# An antibody against ArsD, side chain by side chain

Our target was ArsD, the arsenite efflux transporter metallochaperone from Sulfobacillus. The site spanned a helical surface, the loop leading into it and the neighbouring strands.

Here is the target: MRVEIFDPELCCTSGVCGSAPDPTLIRVEEMLEQLKAEGATVARYQMSRQATAFTENPTVYRTLLESGTAALPITAIDGVVQFVGRYPTYAELHGTRASSGREA

And here is the starting antibody Fv: VH: EVQLVESGGGLVQPGGSLRLSCAASGFTSSYVEYHWVRQAPGKGLEWVAYIMPYFGLKYYADSVKGRFTISADTSKNTAYLQMNSLRAEDTAVYYCARIDLFVFYDDVTLTRIQYWGQGTLVTVSS VL: DIQMTQSPSSLSASVGDRVTITCRASQSIESYLAWYQQKPGKAPKLLIYSASNLQSGVPSRFSGSRSGTDFTLTISSLQPEDFATYYCQQKYDSPYTFGQGTKVEIK

Backbone model:
């Protein structure tokens, strides 16, 4: 699984910075670390540094043209935009309990 | 037909200033990036800066940060590079590159068209 | 900053030869790499974007490929008009650094 996050402009790569980091960004960083440990590839982009990632993804760029930076963050899974305007949860990226299918 | 013309190059003493312009003419999109790329005599290409005017975003190479300022006037289809505190190592041909992004009628196609100007020479010498 | 190490710095080849130029990134840049051709006194011309996509209007003898952080520009059958200097540029992370260039001379 390949996860790409198109972030708003953050204080650092993860946005977890300073003495009182945003709890949502802490959760996101923990989620992404868990996904990497499970074999996912993860990339994060900010437009000021990785503009090409934004402009070479037609769906991402069109969303930005239509909604402005309020559309960020955007998350793509295996090249397909799945989440706009918010970060996904771990369950959403795992396809939830229903998708696990194999007995326990 | 889109053309890019750089201007404002010339001879300047160390510590001096110059302002480069990159004027676009012809049909263009409402959505643009400008890049400045320089090439010292007999040397390779060096990326200098870019601006995405719609988003208000700029970025600079470390070698010019704090001395150069990129800006754009979208009503004039023109980008600028203000170069202050010039040094001998800033001597180069300065190219403007512009990337236009177009949305076609099918609503799923973005076309990127990349244009380059002819370059303008900046010489920093005592 | 991401450093792009390009090789060779120059080469000489005959018309019809297969020519290969390589670029190595100092870290992963995924496929965000462009190849440019520059002739003396002219601005660079985009040949390949996203590592392997041929720019419109560029002859099909040009191709690009990626293996990890190693990128290759190939000219399958060198033509007299291919005398130029070639540059790679990573477009993954600002600053968008170039390789040092490869000068291709026709014998």
């Amino acid at each position: 699984m390949r996860v790409e996050i198109f972030d708003p402009e953050l204080c650092c790569t993860s946005g977890v910075c300073g003495s009182a980091p945003d709890p949502t960004l802490i959760r996101v960083e923990e989620m992404l670390e868990q996904l990497k440990a499970e074999g996912a590839t993860v990339a994060r982009y900010q437009m000021s540094r990785q503009a090409t990632a934004f402009t070479e993804n037609p769906t991402v760029y069109r969303t930005l043209l239509e909604s402005g930076t309020a559309a960020l963050p955007i998350t793509a899974i295996d090249g397909v935009v799945q989440f706009v305007g918010r970060y996904p949860t771990y369950a959403e990226l795992h396809g939830t309990r229903a998708s696990s299918g194999r007995e326990a | 037909e889109v053309q890019l013309v750089e201007s404002g190059g010339g001879l300047v003493q160390p510590g001096g200033s110059l302002r480069l312009s990159c004027a676009a003419s012809g049909f263009t999109s409402s959505y643009v990036e400008y890049h400045w790329v320089r090439q010292a005599p007999g040397k390779g290409l060096e990326w200098v800066a870019y601006i995405m005017p719609y988003f208000g975003l700029k970025y600079y190479a470390d070698s010019v940060k704090g001395r150069f300022t990129i800006s754009a006037d979208t009503s004039k289809n023109t980008a600028y590079l203000q170069m202050n505190s010039l040094r001998a190592e800033d001597t180069a041909v300065y190219y403007c590159a512009r990337i236009d992004l177009f949305v076609f009628y099918d609503d799923v196609t973005l076309t990127r068209i990349q244009y380059w100007g002819q370059g303008t020479l900046v010489t920093v010498s005592s | 900053d991401i450093q792009m190490t390009q090789s060779p710095s120059s080469l000489s080849a005959s018309v019809g030869d297969r020519v290969t130029i390589t670029c190595r990134a100092s870290q992963s840049i995924e496929s965000y790499l462009a190849w440019y051709q520059q002739k003396p006194g002219k601005a660079p011309k985009l040949l390949i974007y996203s590592a392997s996509n041929l720019q419109s209007g560029v002859p099909s003898r040009f191709s690009g490929s990626r293996s990890g952080t190693d990128f290759t520009l190939t000219i399958s059958s060198l033509q007299p008009e291919d005398f130029a200097t070639y540059y790679c540029q990573q477009k993954y992370d600002s600053p968008y650094t170039f390789g040092q260039g490869t000068k291709v001379e026709i014998k």

Every structure and outcome here is a computed prediction, untested in the laboratory. Numbering is sequential along each chain. I'll label antibody residues VH or VL, so unlabelled residues belong to ArsD. Each candidate was built on, and compared with, the best design so far: the reference.

## CDR-H3 and the helical surface

We began with VH D107Y, and the predicted hold was neither tighter nor looser. The aspartate had only grazed Arg62. Tyrosine lay against it and added a backbone hydrogen bond, to no evident benefit.

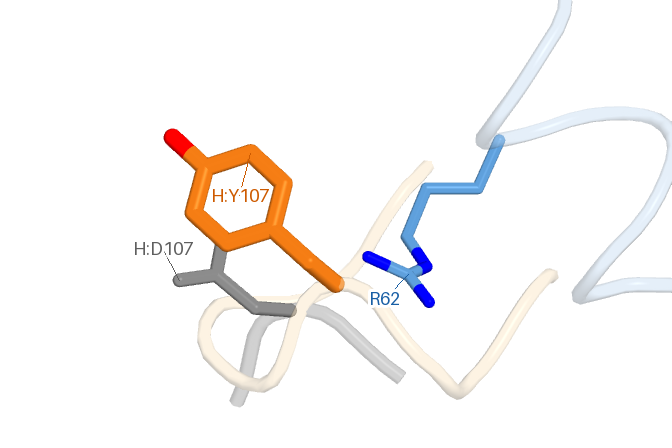
VH D107Y beside target Arg62, with the old side chain gray, the new one orange and the target blue. Each close-up shows one of several predicted models, with close polar atoms joined by dashes; only those that persist from model to model count as bonds in the text.

Next, VH L101H with VL S50T came out equivalent to the reference in the model. Histidine met Thr55 and Tyr61 as leucine had, and threonine, another hydroxyl side chain, kept serine's hydrogen bond to Glu56.

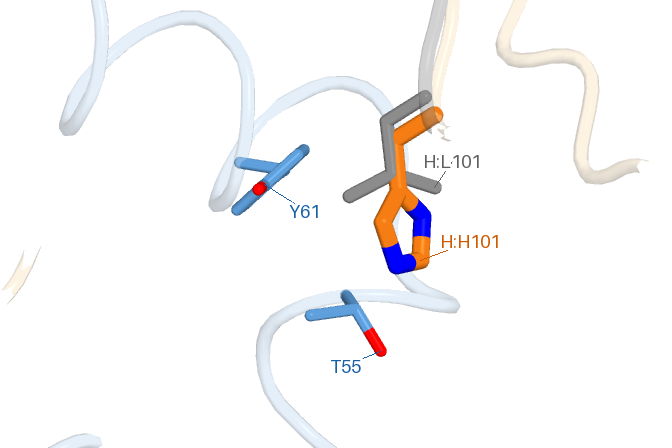
VH L101H with target Thr55 and Tyr61.

Our model suggested that VH I99L did not affect recognition. Neither isomer made lasting contact with ArsD.

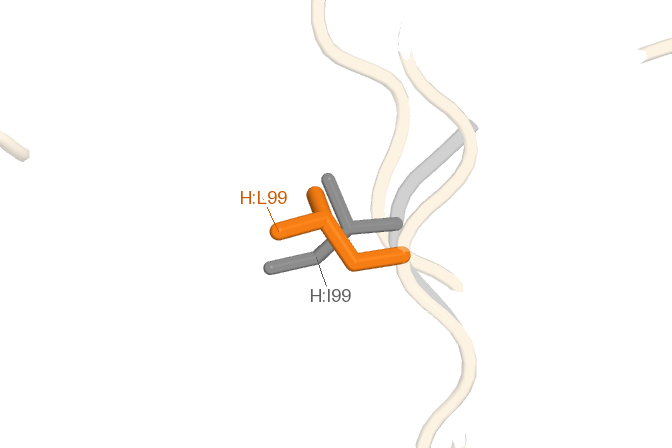
VH I99L, with no target residue near enough to draw.

All told, the VH R112G candidate was predicted to bind far more weakly. Arginine had rested against Glu56; with glycine, the complex could not be placed reliably. Losing a positive charge beside an acid, or loosening the loop, might be responsible.

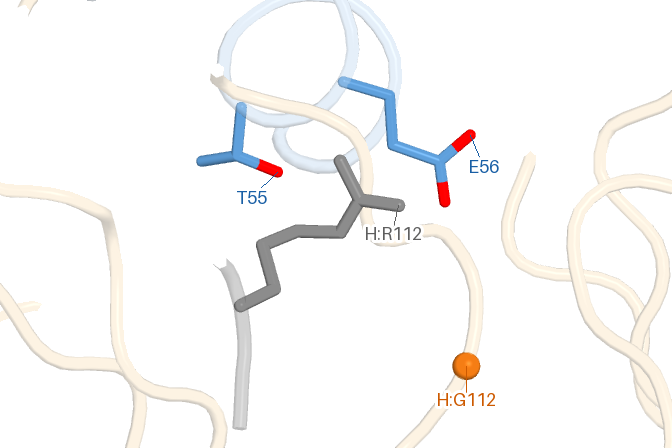
VH R112G laid onto the earlier design's pose, with target Thr55 and Glu56.

## The Arg49 loop and the helix around Tyr61

VL S94I was likely a wash. Isoleucine lost one of serine's hydrogen bonds to Arg49 but kept those made by its own backbone, which need no hydroxyl.

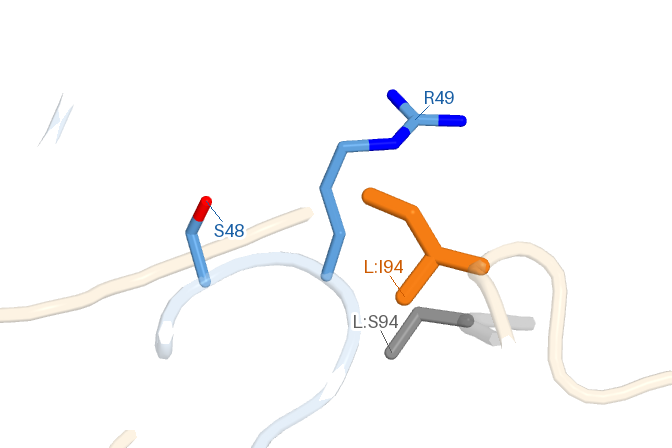
VL S94I with target Ser48 and Arg49.

With VH D107P, the antibody was expected to bind just as tightly. The faint contact with Arg62 vanished, while VH Tyr105 settled against that arginine. As with tyrosine earlier, this position seemed tolerant.

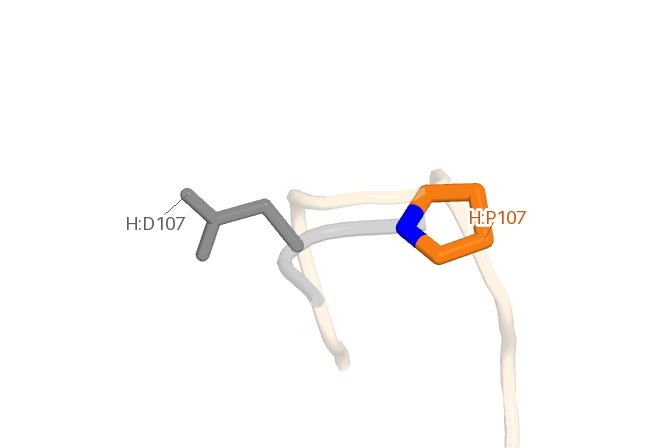
VH D107P, with the old binder laid onto the new pose and no target residue near enough to draw.

The change VH Y31L left the modelled hold about the same. Leucine covered Tyr61 and Leu65 as tyrosine had, suggesting that a nonpolar surface sufficed.

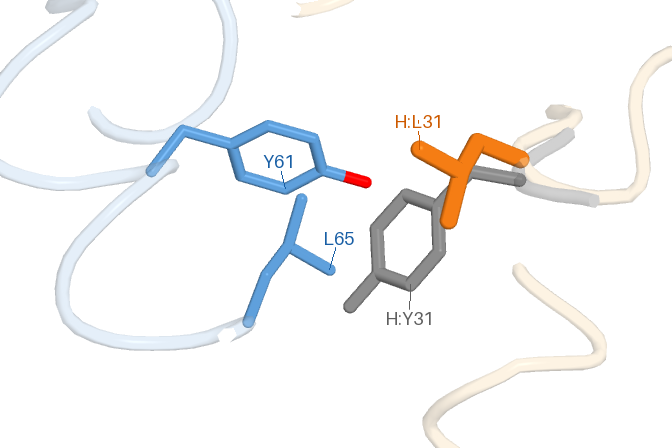
VH Y31L with target Tyr61 and Leu65.

Against the reference, still our starting design, VH L101P was computed to be better, and it became the new reference. Leucine had touched Thr55 and Tyr61; proline kept only Tyr61. But look next door: VH Phe102 now lay against Glu56 and Pro58. VH Tyr31 also gained a backbone hydrogen bond to Tyr61, although VH Tyr50 lost its bonds to the backbone of Met47 and Ser48. Proline restricts the backbone as leucine and histidine cannot, so it may have shaped the loop to present its neighbour.

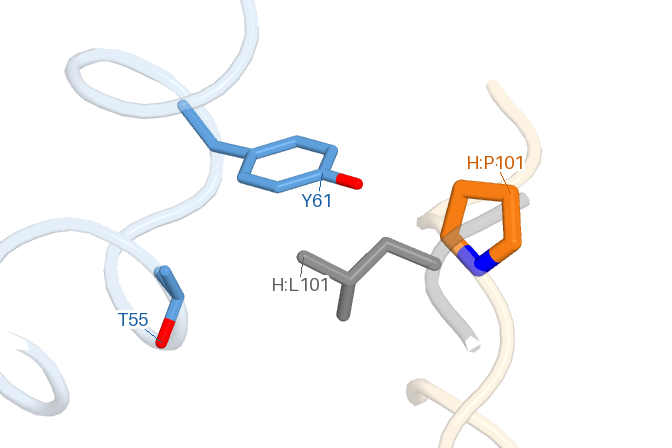
VH L101P with target Thr55 and Tyr61.

Our model suggested that VH T109Y hindered recognition, and it was dropped. Threonine had made no stable contact, whereas tyrosine reached Pro58, and hydrogen bonds returned elsewhere. Those gains don't explain the result.

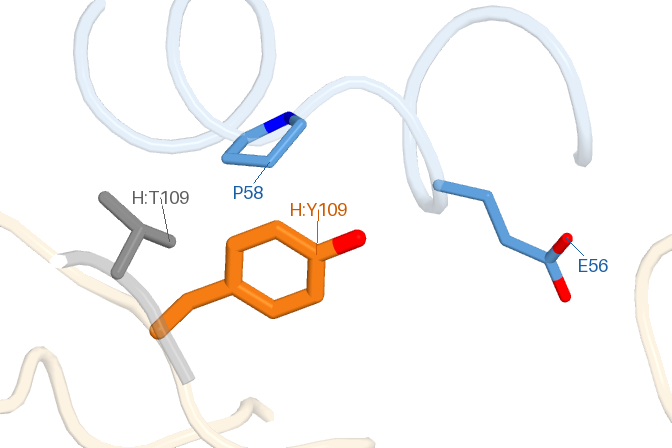
VH T109Y with target Glu56 and Pro58.

## From the Met47 loop out to Arg62

Overall, the VL S94M candidate was predicted to bind more strongly, and it became the reference. By now serine only brushed Arg49. Methionine lay against it and restored the backbone hydrogen bonds, while VL Glu30 regained a hydrogen bond to Tyr45. Recovering these may have helped; isoleucine had been tried when they were already present.

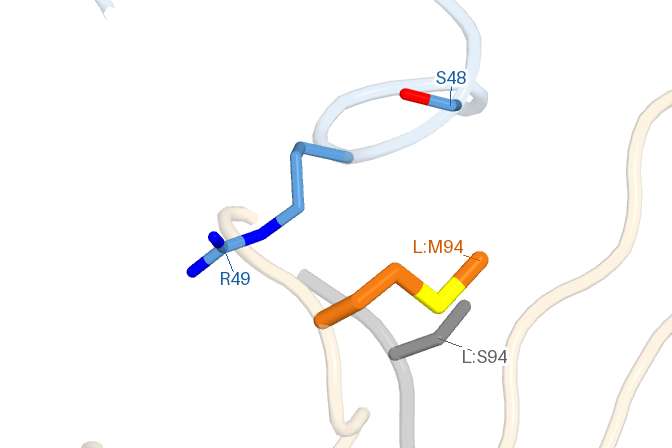
VL S94M with target Ser48 and Arg49.

VH Y50F likely made no difference. Removing the hydroxyl cost the hydrogen bonds to the backbone of Met47 and Ser48, while the ring stayed against Ala51. Those bonds appeared dispensable.

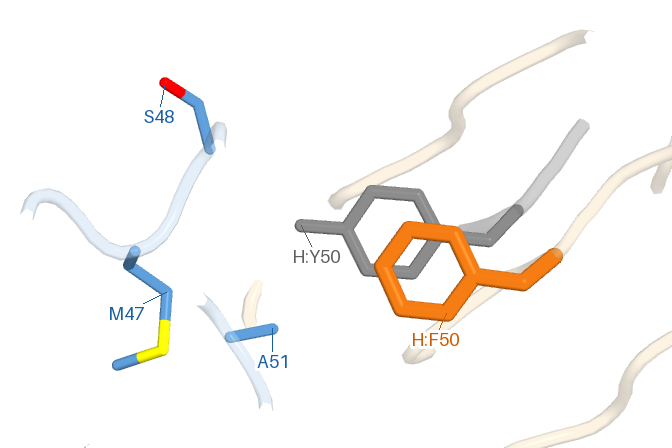
VH Y50F with target Met47, Ser48 and Ala51.

With VL Y92K, binding was expected to be just as tight. Both side chains merely skimmed Tyr45, Arg49 and Gln50, so there was probably little to lose.

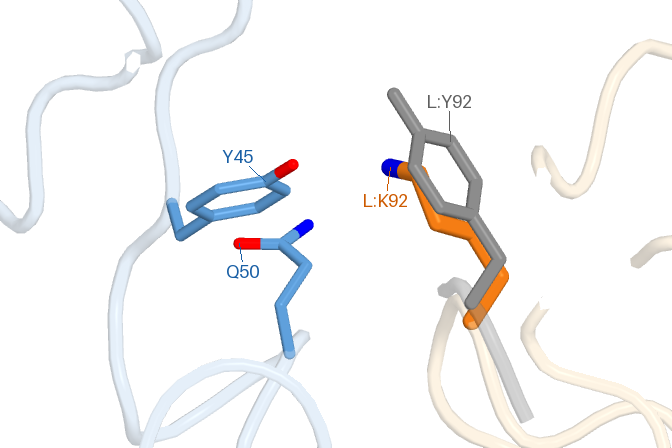
VL Y92K with target Tyr45 and Gln50.

Then came VH F104I, with a predicted hold neither tighter nor looser. The ring had leaned on Arg62, and isoleucine found no lasting partner. Again, contact with that arginine seemed to count for little.

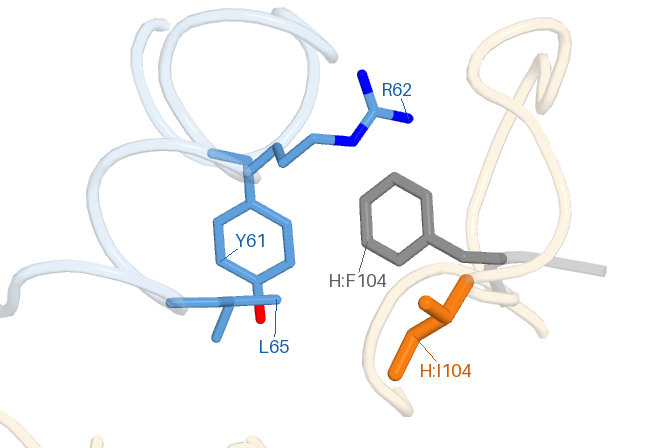
VH F104I with target Tyr61, Arg62 and Leu65.

Beside the reference, VH Y50K was modelled as equivalent. Lysine gave up the ring and its hydrogen bonds, scarcely reaching Ala51 and Thr52. VH Tyr59 picked up a bond to the Met47 backbone, perhaps compensating.

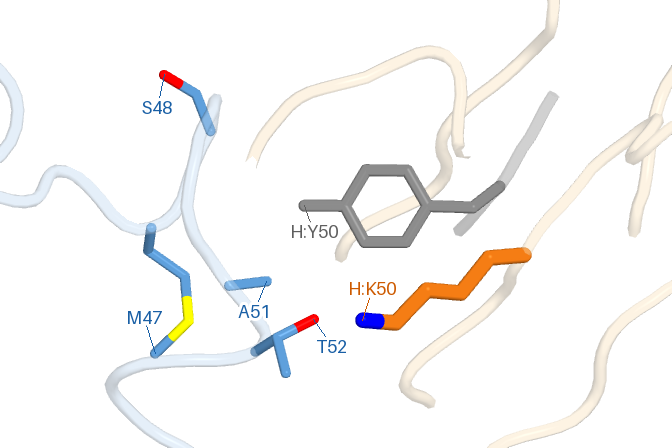
VH Y50K with target Met47, Ser48, Ala51 and Thr52.

## Around Tyr45 and Tyr61

Our model suggested that VL Y32F with VL M94N enhanced recognition, and both were carried forward. Phenylalanine kept tyrosine's contacts with Thr52 and Ala53 and added Tyr45, a plausible partner for a nonpolar ring. Asparagine lost methionine's bonds to Arg49 and only grazed that loop. Elsewhere, VH Tyr54 engaged Leu65 and the backbone of Leu64. Since the changes came together, we can't credit either alone.

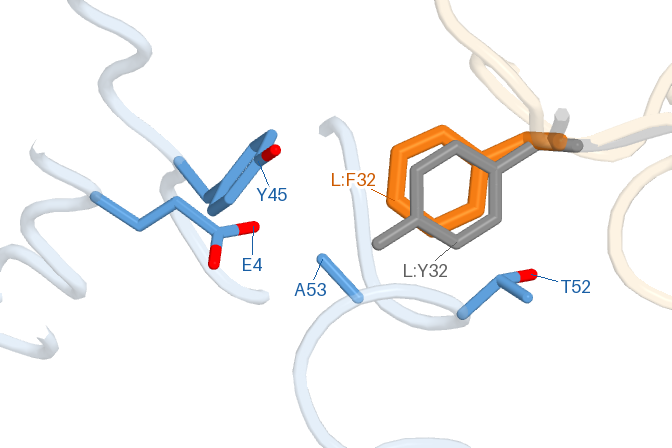
VL Y32F with target Glu4, Tyr45, Thr52 and Ala53.

All told, the VH F102I candidate was predicted to bind more weakly, so the reference stood. Phenylalanine had spanned Glu56, Asn57, Pro58 and Tyr61; isoleucine held none of them. A shorter, branched side chain apparently could not replace the broad ring, even with VH Leu110 moving onto Pro58 and Tyr61.

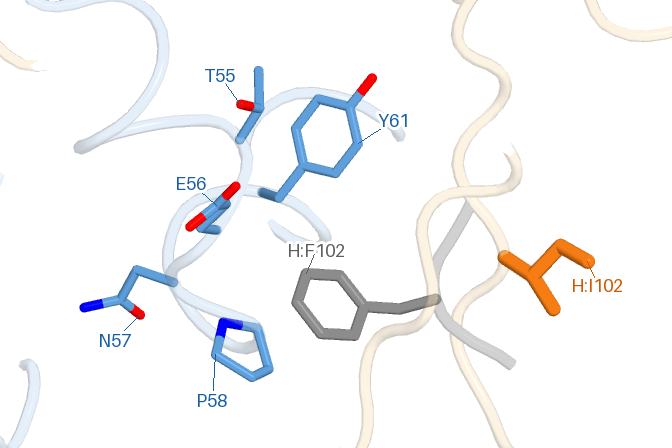
VH F102I with target Thr55, Glu56, Asn57, Pro58 and Tyr61.

VH F55L with VH D106E was likely a setback, and the pair was not kept. Phenylalanine had touched Met47, Thr55, Tyr61 and Leu64, while leucine retained only Leu64. Neither acid at VH 106 made sustained contact. I suspect the lost ring, although that change was never tried alone.

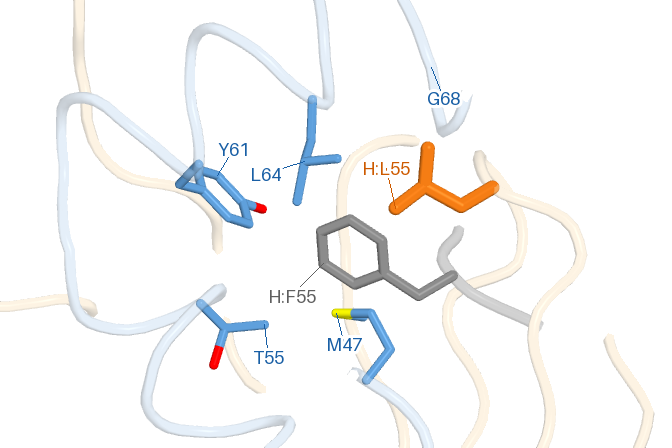
VH F55L with target Met47, Thr55, Tyr61, Leu64 and Gly68.

## The whole interface

The best design carried VH L101P, VL Y32F and VL S94N, the last by way of methionine. It was predicted to be far better than the start, with moderate confidence in its interface.

Here is its sequence: VH: EVQLVESGGGLVQPGGSLRLSCAASGFTSSYVEYHWVRQAPGKGLEWVAYIMPYFGLKYYADSVKGRFTISADTSKNTAYLQMNSLRAEDTAVYYCARIDPFVFYDDVTLTRIQYWGQGTLVTVSS VL: DIQMTQSPSSLSASVGDRVTITCRASQSIESFLAWYQQKPGKAPKLLIYSASNLQSGVPSRFSGSRSGTDFTLTISSLQPEDFATYYCQQKYDNPYTFGQGTKVEIK

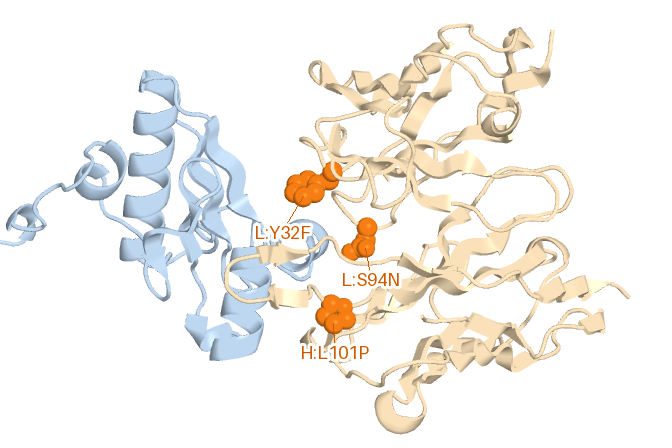
The final complex, with ArsD pale blue, the antibody pale orange and side chains that differ from the start as orange spheres.

So what did ArsD want from a binder? The predictions favored broad aromatic side chains around Tyr61: VH Phe102 and, less certainly, VH Phe55. They favored proline at VH 101, perhaps for loop shape, and arginine at VH 112, which ended up hydrogen-bonded to Thr55. At VH 31, either tyrosine or leucine could cover Leu65.

In the light chain, they favored VL Phe32 and VL Asn94 as a pair, with the ring against Tyr45, Thr52 and Ala53. The modelled salt bridges from VL Glu30 to Arg2 and from VL Lys91 to Glu56 suggested complementary charges there, though neither position was varied.

The predictions argued against glycine at VH 112, tyrosine at VH 109 and swapping the central rings for smaller aliphatic side chains. They were indifferent to the changes tried at VH 50, 99, 104 and 107 and at VL 92. An added contact alone did not make a design better.